Scientist: How does an antibody grip a site where exposed hydrophobic helix side chains sit among charges and bare loop backbone? The target is a UPF0033 domain-containing protein from Euryarchaeota.

Target sequence: MELKLKQIEDGVFELDVRGNACPFPQIYTELALKKIGDARLEIITDNPPSARDLPIVLKKRGYQVESEKEGDHWRIKIWK

Starting Fv: VH: QVQLQQSGPGLVKPSGTLSLTCAVSGAGSLLDVLLSWVRQSPGRGLEWIGGIFNDVLTYYSPSLKSRVTMSVDQPKNQFSLHLTSVTAADTAVYYCARLYQRDQYWGQGTLVTVSS VL: DIQLTQSPSSLSVSVGDRVTITCRASQAISNSIAWYQQKPGKAPKLLLYADNTLQSGVPSRFSGSGSGTDFTLTISSLQPEDFATYYCQHVGPISFFGGGTKVEIK

Predicted complex (target, then binder):
Amino acid sequence: MELKLKQIEDGVFELDVRGNACPFPQIYTELALKKIGDARLEIITDNPPSARDLPIVLKKRGYQVESEKEGDHWRIKIWK
Amino acid sequence: QVQLQQSGPGLVKPSGTLSLTCAVSGAGSLLDVLLSWVRQSPGRGLEWIGGIFNDVLTYYSPSLKSRVTMSVDQPKNQFSLHLTSVTAADTAVYYCARLYQRDQYWGQGTLVTVSS
Amino acid sequence: DIQLTQSPSSLSVSVGDRVTITCRASQAISNSIAWYQQKPGKAPKLLLYADNTLQSGVPSRFSGSGSGTDFTLTISSLQPEDFATYYCQHVGPISFFGGGTKVEIK
Repeated sequence: MELKLKQIEDGVFELDVRGNACPFPQIYTELALKKIGDARLEIITDNPPSARDLPIVLKKRGYQVESEKEGDHWRIKIWK
Repeated sequence: QVQLQQSGPGLVKPSGTLSLTCAVSGAGSLLDVLLSWVRQSPGRGLEWIGGIFNDVLTYYSPSLKSRVTMSVDQPKNQFSLHLTSVTAADTAVYYCARLYQRDQYWGQGTLVTVSS
Repeated sequence: DIQLTQSPSSLSVSVGDRVTITCRASQAISNSIAWYQQKPGKAPKLLLYADNTLQSGVPSRFSGSGSGTDFTLTISSLQPEDFATYYCQHVGPISFFGGGTKVEIK
């Protein structure tokens, strides 16, 4: 299965991981980061544990991370 | 229906390498699933060993990471565990597992004894 | 590293009893907890995931609750087939299991 990764701006990619059970939101995020290199990534998740965890894990790995709730989901912005 | 069949030696000498293989039937490929190994020592509980996703992302238990490797043989629809420098503490029943979302399939278990 | 401490380590109970098993994490966990049932000679069977969601085909007498560091598996009315060992698991890309709780006949 191909990642639902799409480019939304020059150097910015979006990945929608809604509907996925743990640990797949984190696995797909890590795979996307490996694929896009230094580009920015925005994650869409509807999983409350993932919305809390991804910022913590990625910050420990040296990423800048910003998370916002947008209605029924979260958007997690990731950059270096 | 997806089935996992384990194979490999049940007896390994101390300081040797434990090697197990898990063959998956009823599935088209091992892509986009989490392939993992879990063990259970006699009289103790379950211990997660590690997982591999698409032969690209590997996750190893911190306590075992220096001794463990996993691999995927996509053409054979198989994945493998290698654990080096074994001691009696590595004697356990070893399970392979295939996780996709909420679906889990487990192998039958293989008792591996580390003994001279 | 996250340690999961299950309690009790064993229970001696009768059919019909309400059974409660706890799982305590060494630090607040942010990934989900799963619960497994294991019978001798068999691989573990997933009962609940995402803390409190029943796996398909699991009877409704099984339920989960909790947050932060404290999680609970409850069997509302124990049935003969429920005598087994139960494990909690922290479910992340790197996972950890609790030590198990053996539920045996009184």

Colleague: It must cover the greasy surface while satisfying the polar groups it buries. Structures and binding changes alike are computed here, with no lab measurement. Numbering is sequential along each chain.

Initially, heavy L34, F53, V56 and L57 cover a target helix bearing F24, I27, Y28 and L31. Heavy Q101 hydrogen-bonds to the adjoining loop, and light V91 and P93 meet target P23.

Scientist: What happens with heavy Y59->M and light P93->H?

Colleague: The pair scores far below the start. Y59, in CDR-H2, lies against target I27 and hydrogen-bonds to E30, while P93, in CDR-L3, touches target P23, Q26 and I27. Methionine lacks the hydroxyl and histidine lacks proline's rigidity, but the variant cannot be placed reliably, so its contacts are unknown.

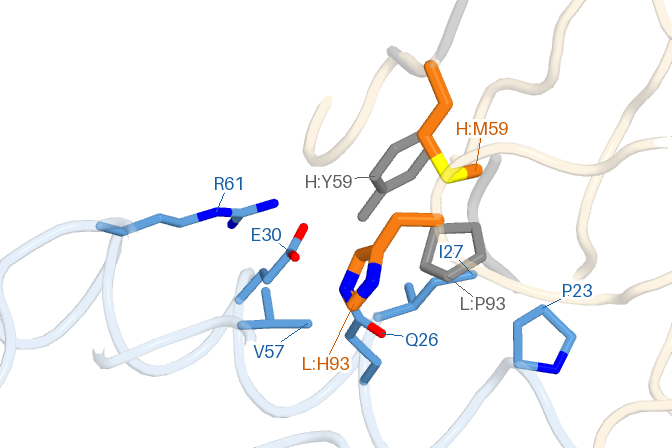
Light P93->H and heavy Y59->M are overlaid on the earlier pose near target P23, Q26, I27 and E30, with old side chains gray, new ones orange and the target blue. These views use one predicted model apiece and draw its polar contacts as dashes; some don't hold up in repeat predictions, and the text doesn't count them.

Scientist: And heavy L57->V with heavy L99->N?

Colleague: That is expected to reduce affinity. The shorter valine in CDR-H2 keeps target E30 and L31 but misses I27, which heavy L34 and light P93 also lose. Position 99, in CDR-H3, grazes target F24 either way. Uncovering I27 may be the cost.

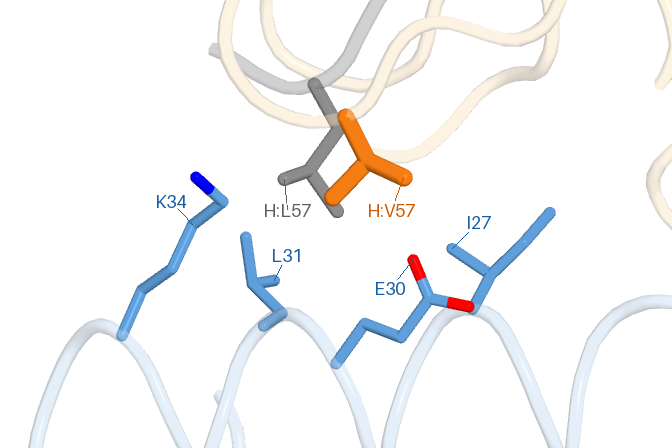
Heavy L57->V is shown with target I27, E30, L31 and K34.

Scientist: What about heavy Y100->K and light V91->L?

Colleague: A predicted gain, making this the running best. In CDR-H3, tyrosine skims target M1, F24 and Y28, and lysine only F24. Light 91 trades packing on target P23 for faint contact with C22 and P23. These contacts don't explain the gain.

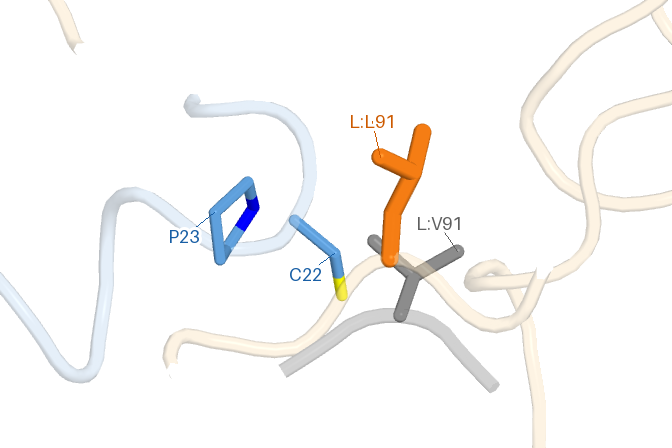
Light V91->L appears beside target C22 and P23.

Scientist: Suppose the next step is light L91->W with light G92->F?

Colleague: It scores below the running best. Tryptophan rests on target P23, and phenylalanine reaches Q26, L54 and V57, which glycine cannot. However, heavy L99 loses target F24 and light S32 loses C22, so the added CDR-L3 bulk may unseat other contacts.

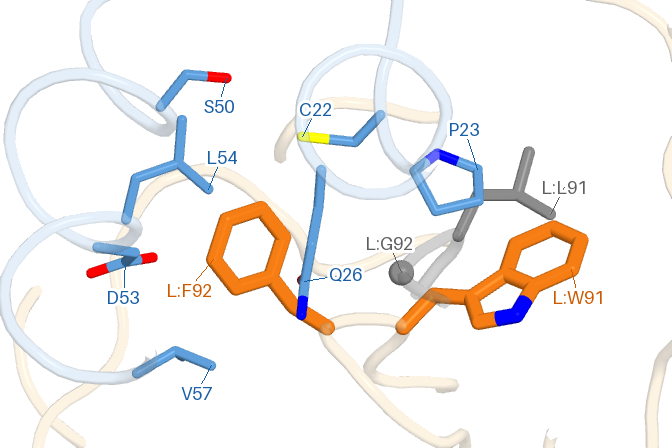
Light G92->F and L91->W are drawn with target residues including P23, Q26, L54 and V57.

Scientist: Heavy Q101->N together with light N31->Y?

Colleague: This is predicted to boost binding, and both carry forward. The shorter CDR-H3 amide keeps its hydrogen bonds to target N20 and the A21 backbone, giving up Y28. Y31, in CDR-L1, has no stable contact in this structure, where asparagine grazes target C22 and N47. Light framework Y49 now packs against target A21 and bonds to the C22 backbone, and light L91 meets C22. A closer fit around this loop may outweigh contacts lost elsewhere.

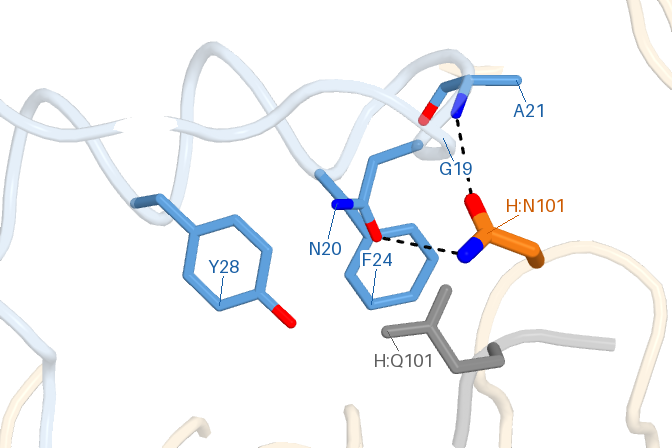
Heavy Q101->N is shown near target N20, A21, F24 and Y28.

Scientist: What of the reversions heavy N101->Q and light L91->V?

Colleague: A large predicted loss. Glutamine retains the bonds to target N20 and A21 and adds packing on N20 and F24, while valine still touches C22. But light Y49 loses its bond to the C22 backbone, suggesting that side-chain length matters around this loop.

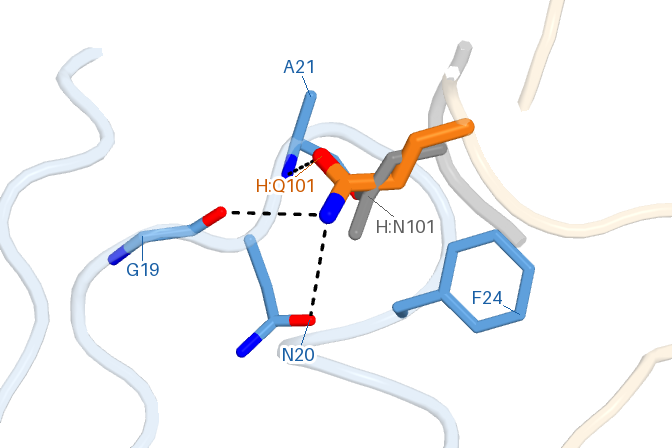
Heavy N101->Q appears with target G19, N20, A21 and F24.

Scientist: How do heavy L57->P and light L91->T fare?

Colleague: They score far below the running best. Proline abandons leucine's contacts with target I27, E30 and L31, and threonine only brushes C22 and P23. Heavy V56 and L34 lose helix contacts too, so proline may distort CDR-H2, though threonine could share the cost.

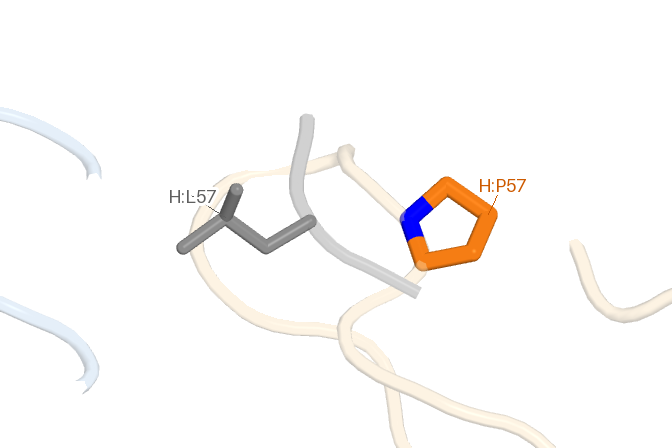
Heavy L57->P is shown with the old binder overlaid on the new pose and no target residue close enough to draw.

Scientist: And heavy N54->L with light S32->Y?

Colleague: Expected to reduce affinity sharply. Position 54, in CDR-H2, stays at the fringe of target L31. In CDR-L1, tyrosine keeps serine's contact with target C22 and adds P49, but heavy N101 loses its bond to target N20, and heavy V56 leaves target L31. The ring may wedge the partners apart.

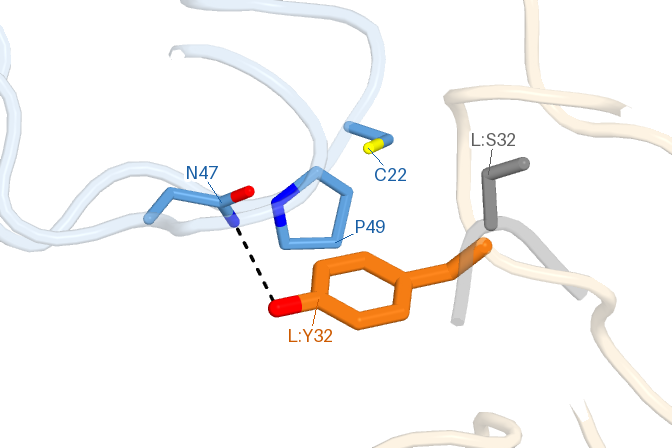
Light S32->Y is drawn beside target C22, N47 and P49.

Scientist: What about heavy F53->Y and heavy L99->T?

Colleague: They are predicted to diminish binding. The CDR-H2 ring still covers target F24, I27, Y28 and L31, and threonine touches F24 more than leucine does. The contacts leave the loss unexplained, although burying an unpaired hydroxyl can be costly.

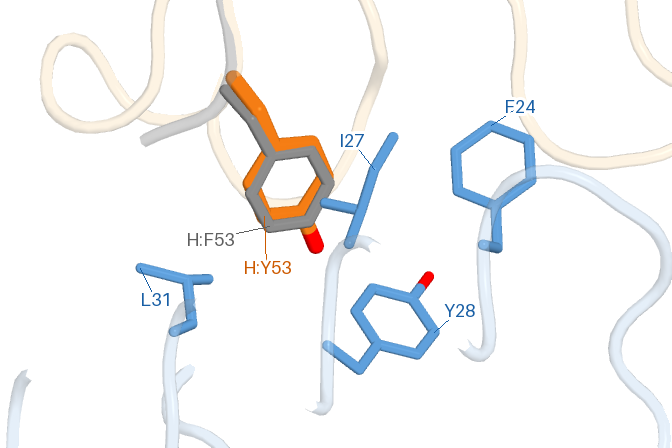
Heavy F53->Y is shown against target F24, I27, Y28 and L31.

Scientist: Then heavy G28->P with heavy N54->D?

Colleague: The pair is expected to enhance affinity and joins the running best. Aspartate packs against target M1 and hydrogen-bonds to its backbone, where asparagine merely grazes target L31. A carboxylate could suit the positive amino terminus. Heavy F53 also gains target M1, and heavy D32 bonds to target Y28. Position 28 has no lasting contact either way, though proline might stiffen CDR-H1.

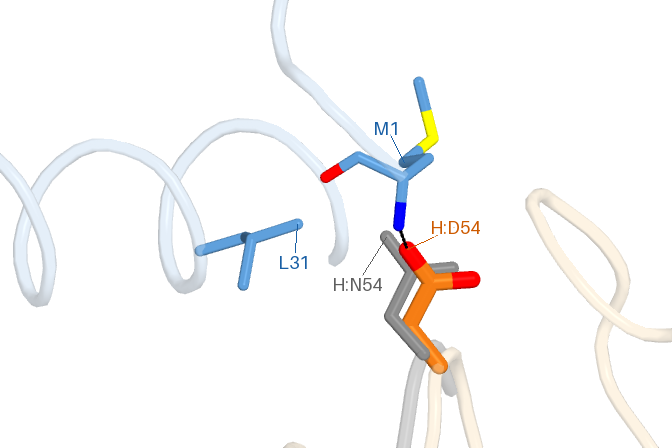
Heavy N54->D appears with target M1 and L31.

Scientist: What do heavy D32->V and light L91->M do?

Colleague: They give a predicted loss. Valine, in CDR-H1, touches target E2 and Y28 but cannot keep aspartate's hydrogen bond to Y28, and heavy D54 loses its bond to target M1. Methionine adds target P23 to C22, apparently too little to compensate.

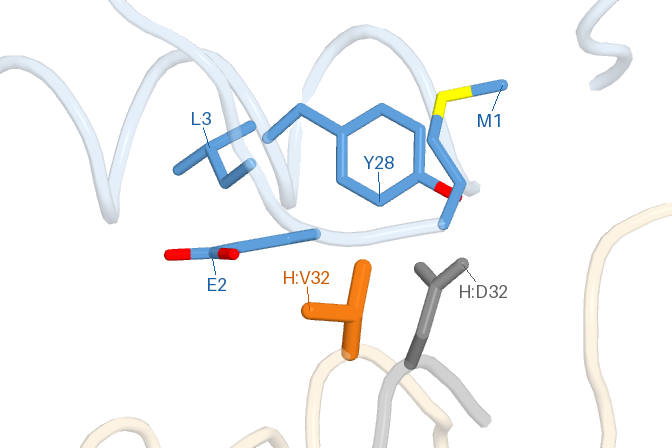
Heavy D32->V is drawn near target M1, E2, L3 and Y28.

Scientist: Heavy D54->V and heavy K100->L?

Colleague: That scores far below the running best, where D54 bonds to target M1, and K100 now lies on target F24 and bonds to Y28. Neither hydrophobic side chain can make those bonds, a plausible cause, but no trustworthy binding position emerges.

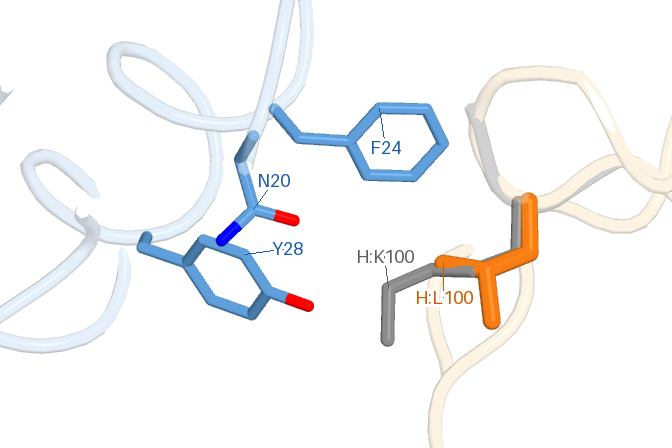
Heavy K100->L is overlaid on the earlier pose beside target N20, F24 and Y28.

Scientist: How about heavy F53->A with light I29->L?

Colleague: Predicted binding is about unchanged, and the running best stays. Alanine gives up the ring's packing on target M1, F24, I27 and Y28, only skimming I27 and L31. Light 29, in CDR-L1, loses faint contacts with target R52 and D53. Heavy S29, L31 and D32 pick up target E2, which may compensate.

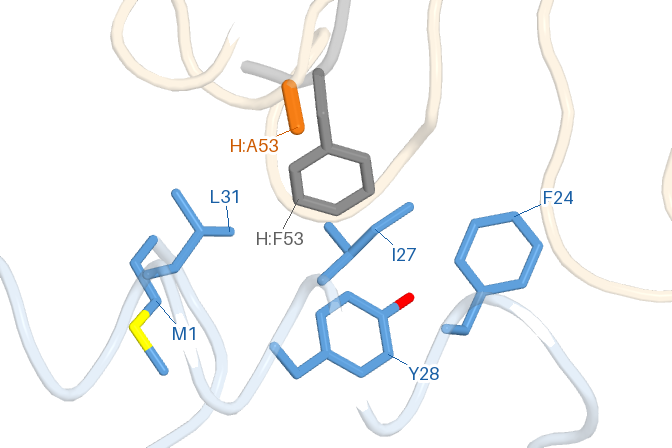
Heavy F53->A is shown with target M1, F24, I27, Y28 and L31.

Scientist: And light Y49->F with light G92->W?

Colleague: A steep predicted loss. Phenylalanine lacks the hydroxyl for the target C22 backbone and slips off A21. Tryptophan covers target P23, Q26 and I27 and bonds to E30, but heavy L34 loses target F24 and I27. Either the missing bond or the bulk could be responsible.

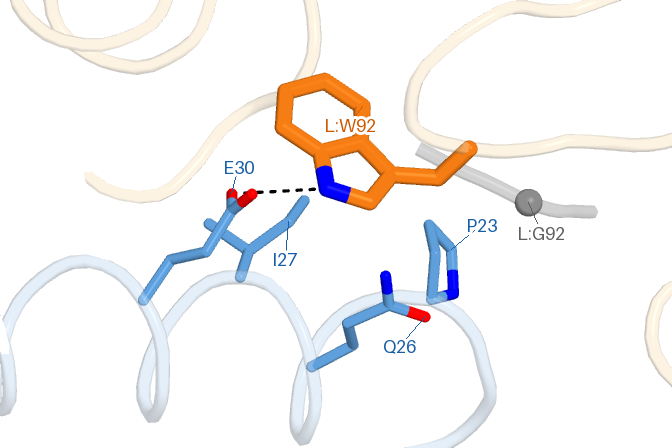
Light G92->W appears against target P23, Q26, I27 and E30.

Scientist: What about heavy D32->G and heavy L57->R?

Colleague: These are predicted to diminish binding greatly. Arginine forms a salt bridge with target E30 and keeps L31, but gives up I27 and K34. Glycine cannot bond to target Y28, and heavy K100 loses its Y28 bond too. One charge pair apparently cannot repay all that.

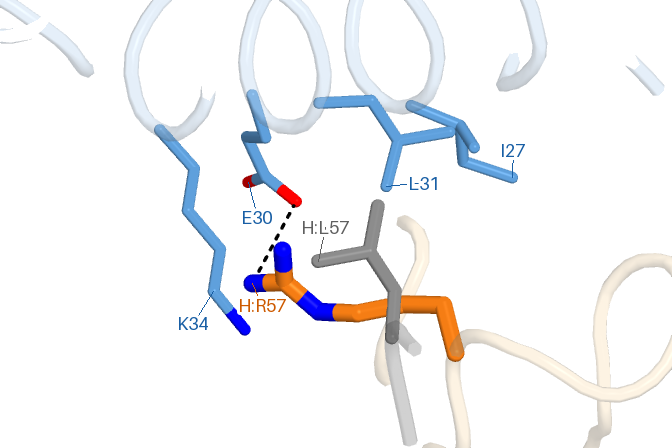
Heavy L57->R is drawn with target I27, E30, L31 and K34.

Scientist: Heavy L31->S with heavy D54->N?

Colleague: They score below the running best. Serine, in CDR-H1, hardly reaches target M1, which leucine packs against. Asparagine loses the M1 backbone bond, and heavy K100 loses its bond to target Y28. This fits M1 being a useful anchor, without isolating either substitution.

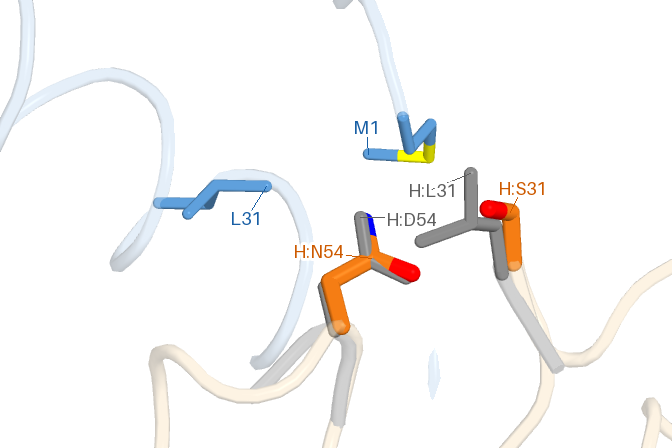
Heavy D54->N and L31->S are shown near target M1 and L31.

Scientist: And heavy Y59->T with heavy N101->G?

Colleague: Expected to reduce affinity severely. Threonine is probably too short for tyrosine's bond to target E30, and glycine has no amide side chain for target N20 and A21. The variant's placement is too uncertain to confirm this.

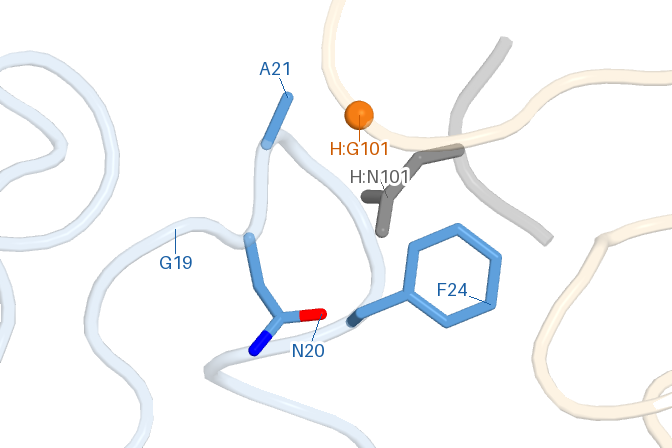
Heavy N101->G is overlaid on the earlier pose near target G19, N20, A21 and F24.

Scientist: Which design comes out best overall?

Colleague: The one carrying heavy G28->P, N54->D, Y100->K and Q101->N with light N31->Y and V91->L. It scores far above the start, with a confidently modelled interface in which light Y31 now touches target C22 and bonds to Q26 and D53.

Final Fv: VH: QVQLQQSGPGLVKPSGTLSLTCAVSGAPSLLDVLLSWVRQSPGRGLEWIGGIFDDVLTYYSPSLKSRVTMSVDQPKNQFSLHLTSVTAADTAVYYCARLKNRDQYWGQGTLVTVSS VL: DIQLTQSPSSLSVSVGDRVTITCRASQAISYSIAWYQQKPGKAPKLLLYADNTLQSGVPSRFSGSGSGTDFTLTISSLQPEDFATYYCQHLGPISFFGGGTKVEIK

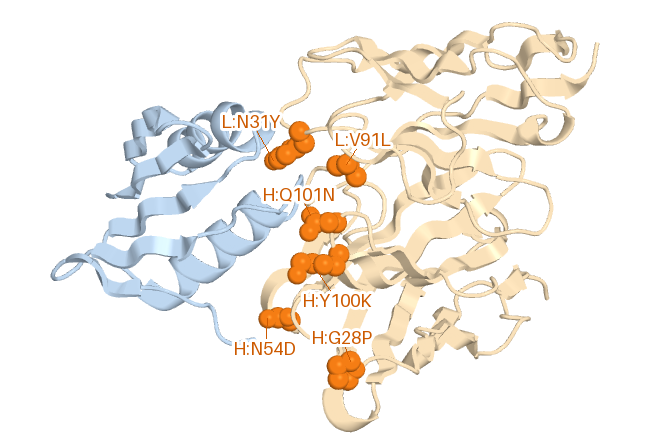
The whole complex shows the target pale blue, the binder pale orange and side chains that differ from the start as orange spheres.

Scientist: So what does this target want?

Colleague: The predictions favor hydrophobic cover for target F24, I27 and L31, notably leucines at heavy 34 and 57, surrounded by well-placed polar groups. Those are heavy D54 for target M1, heavy D32 and K100 for Y28, heavy Y59 for E30, heavy N101 for N20 and A21, and light Y49 for the C22 backbone. Leucine fares best at light 91, while the heavy F53 ring appears replaceable.

They disfavor removing those hydrogen bonds, replacing heavy L57, or adding aromatic bulk at light 32 or 92, even when it brings more contact. Since every step pairs two substitutions, each single-position preference remains an inference.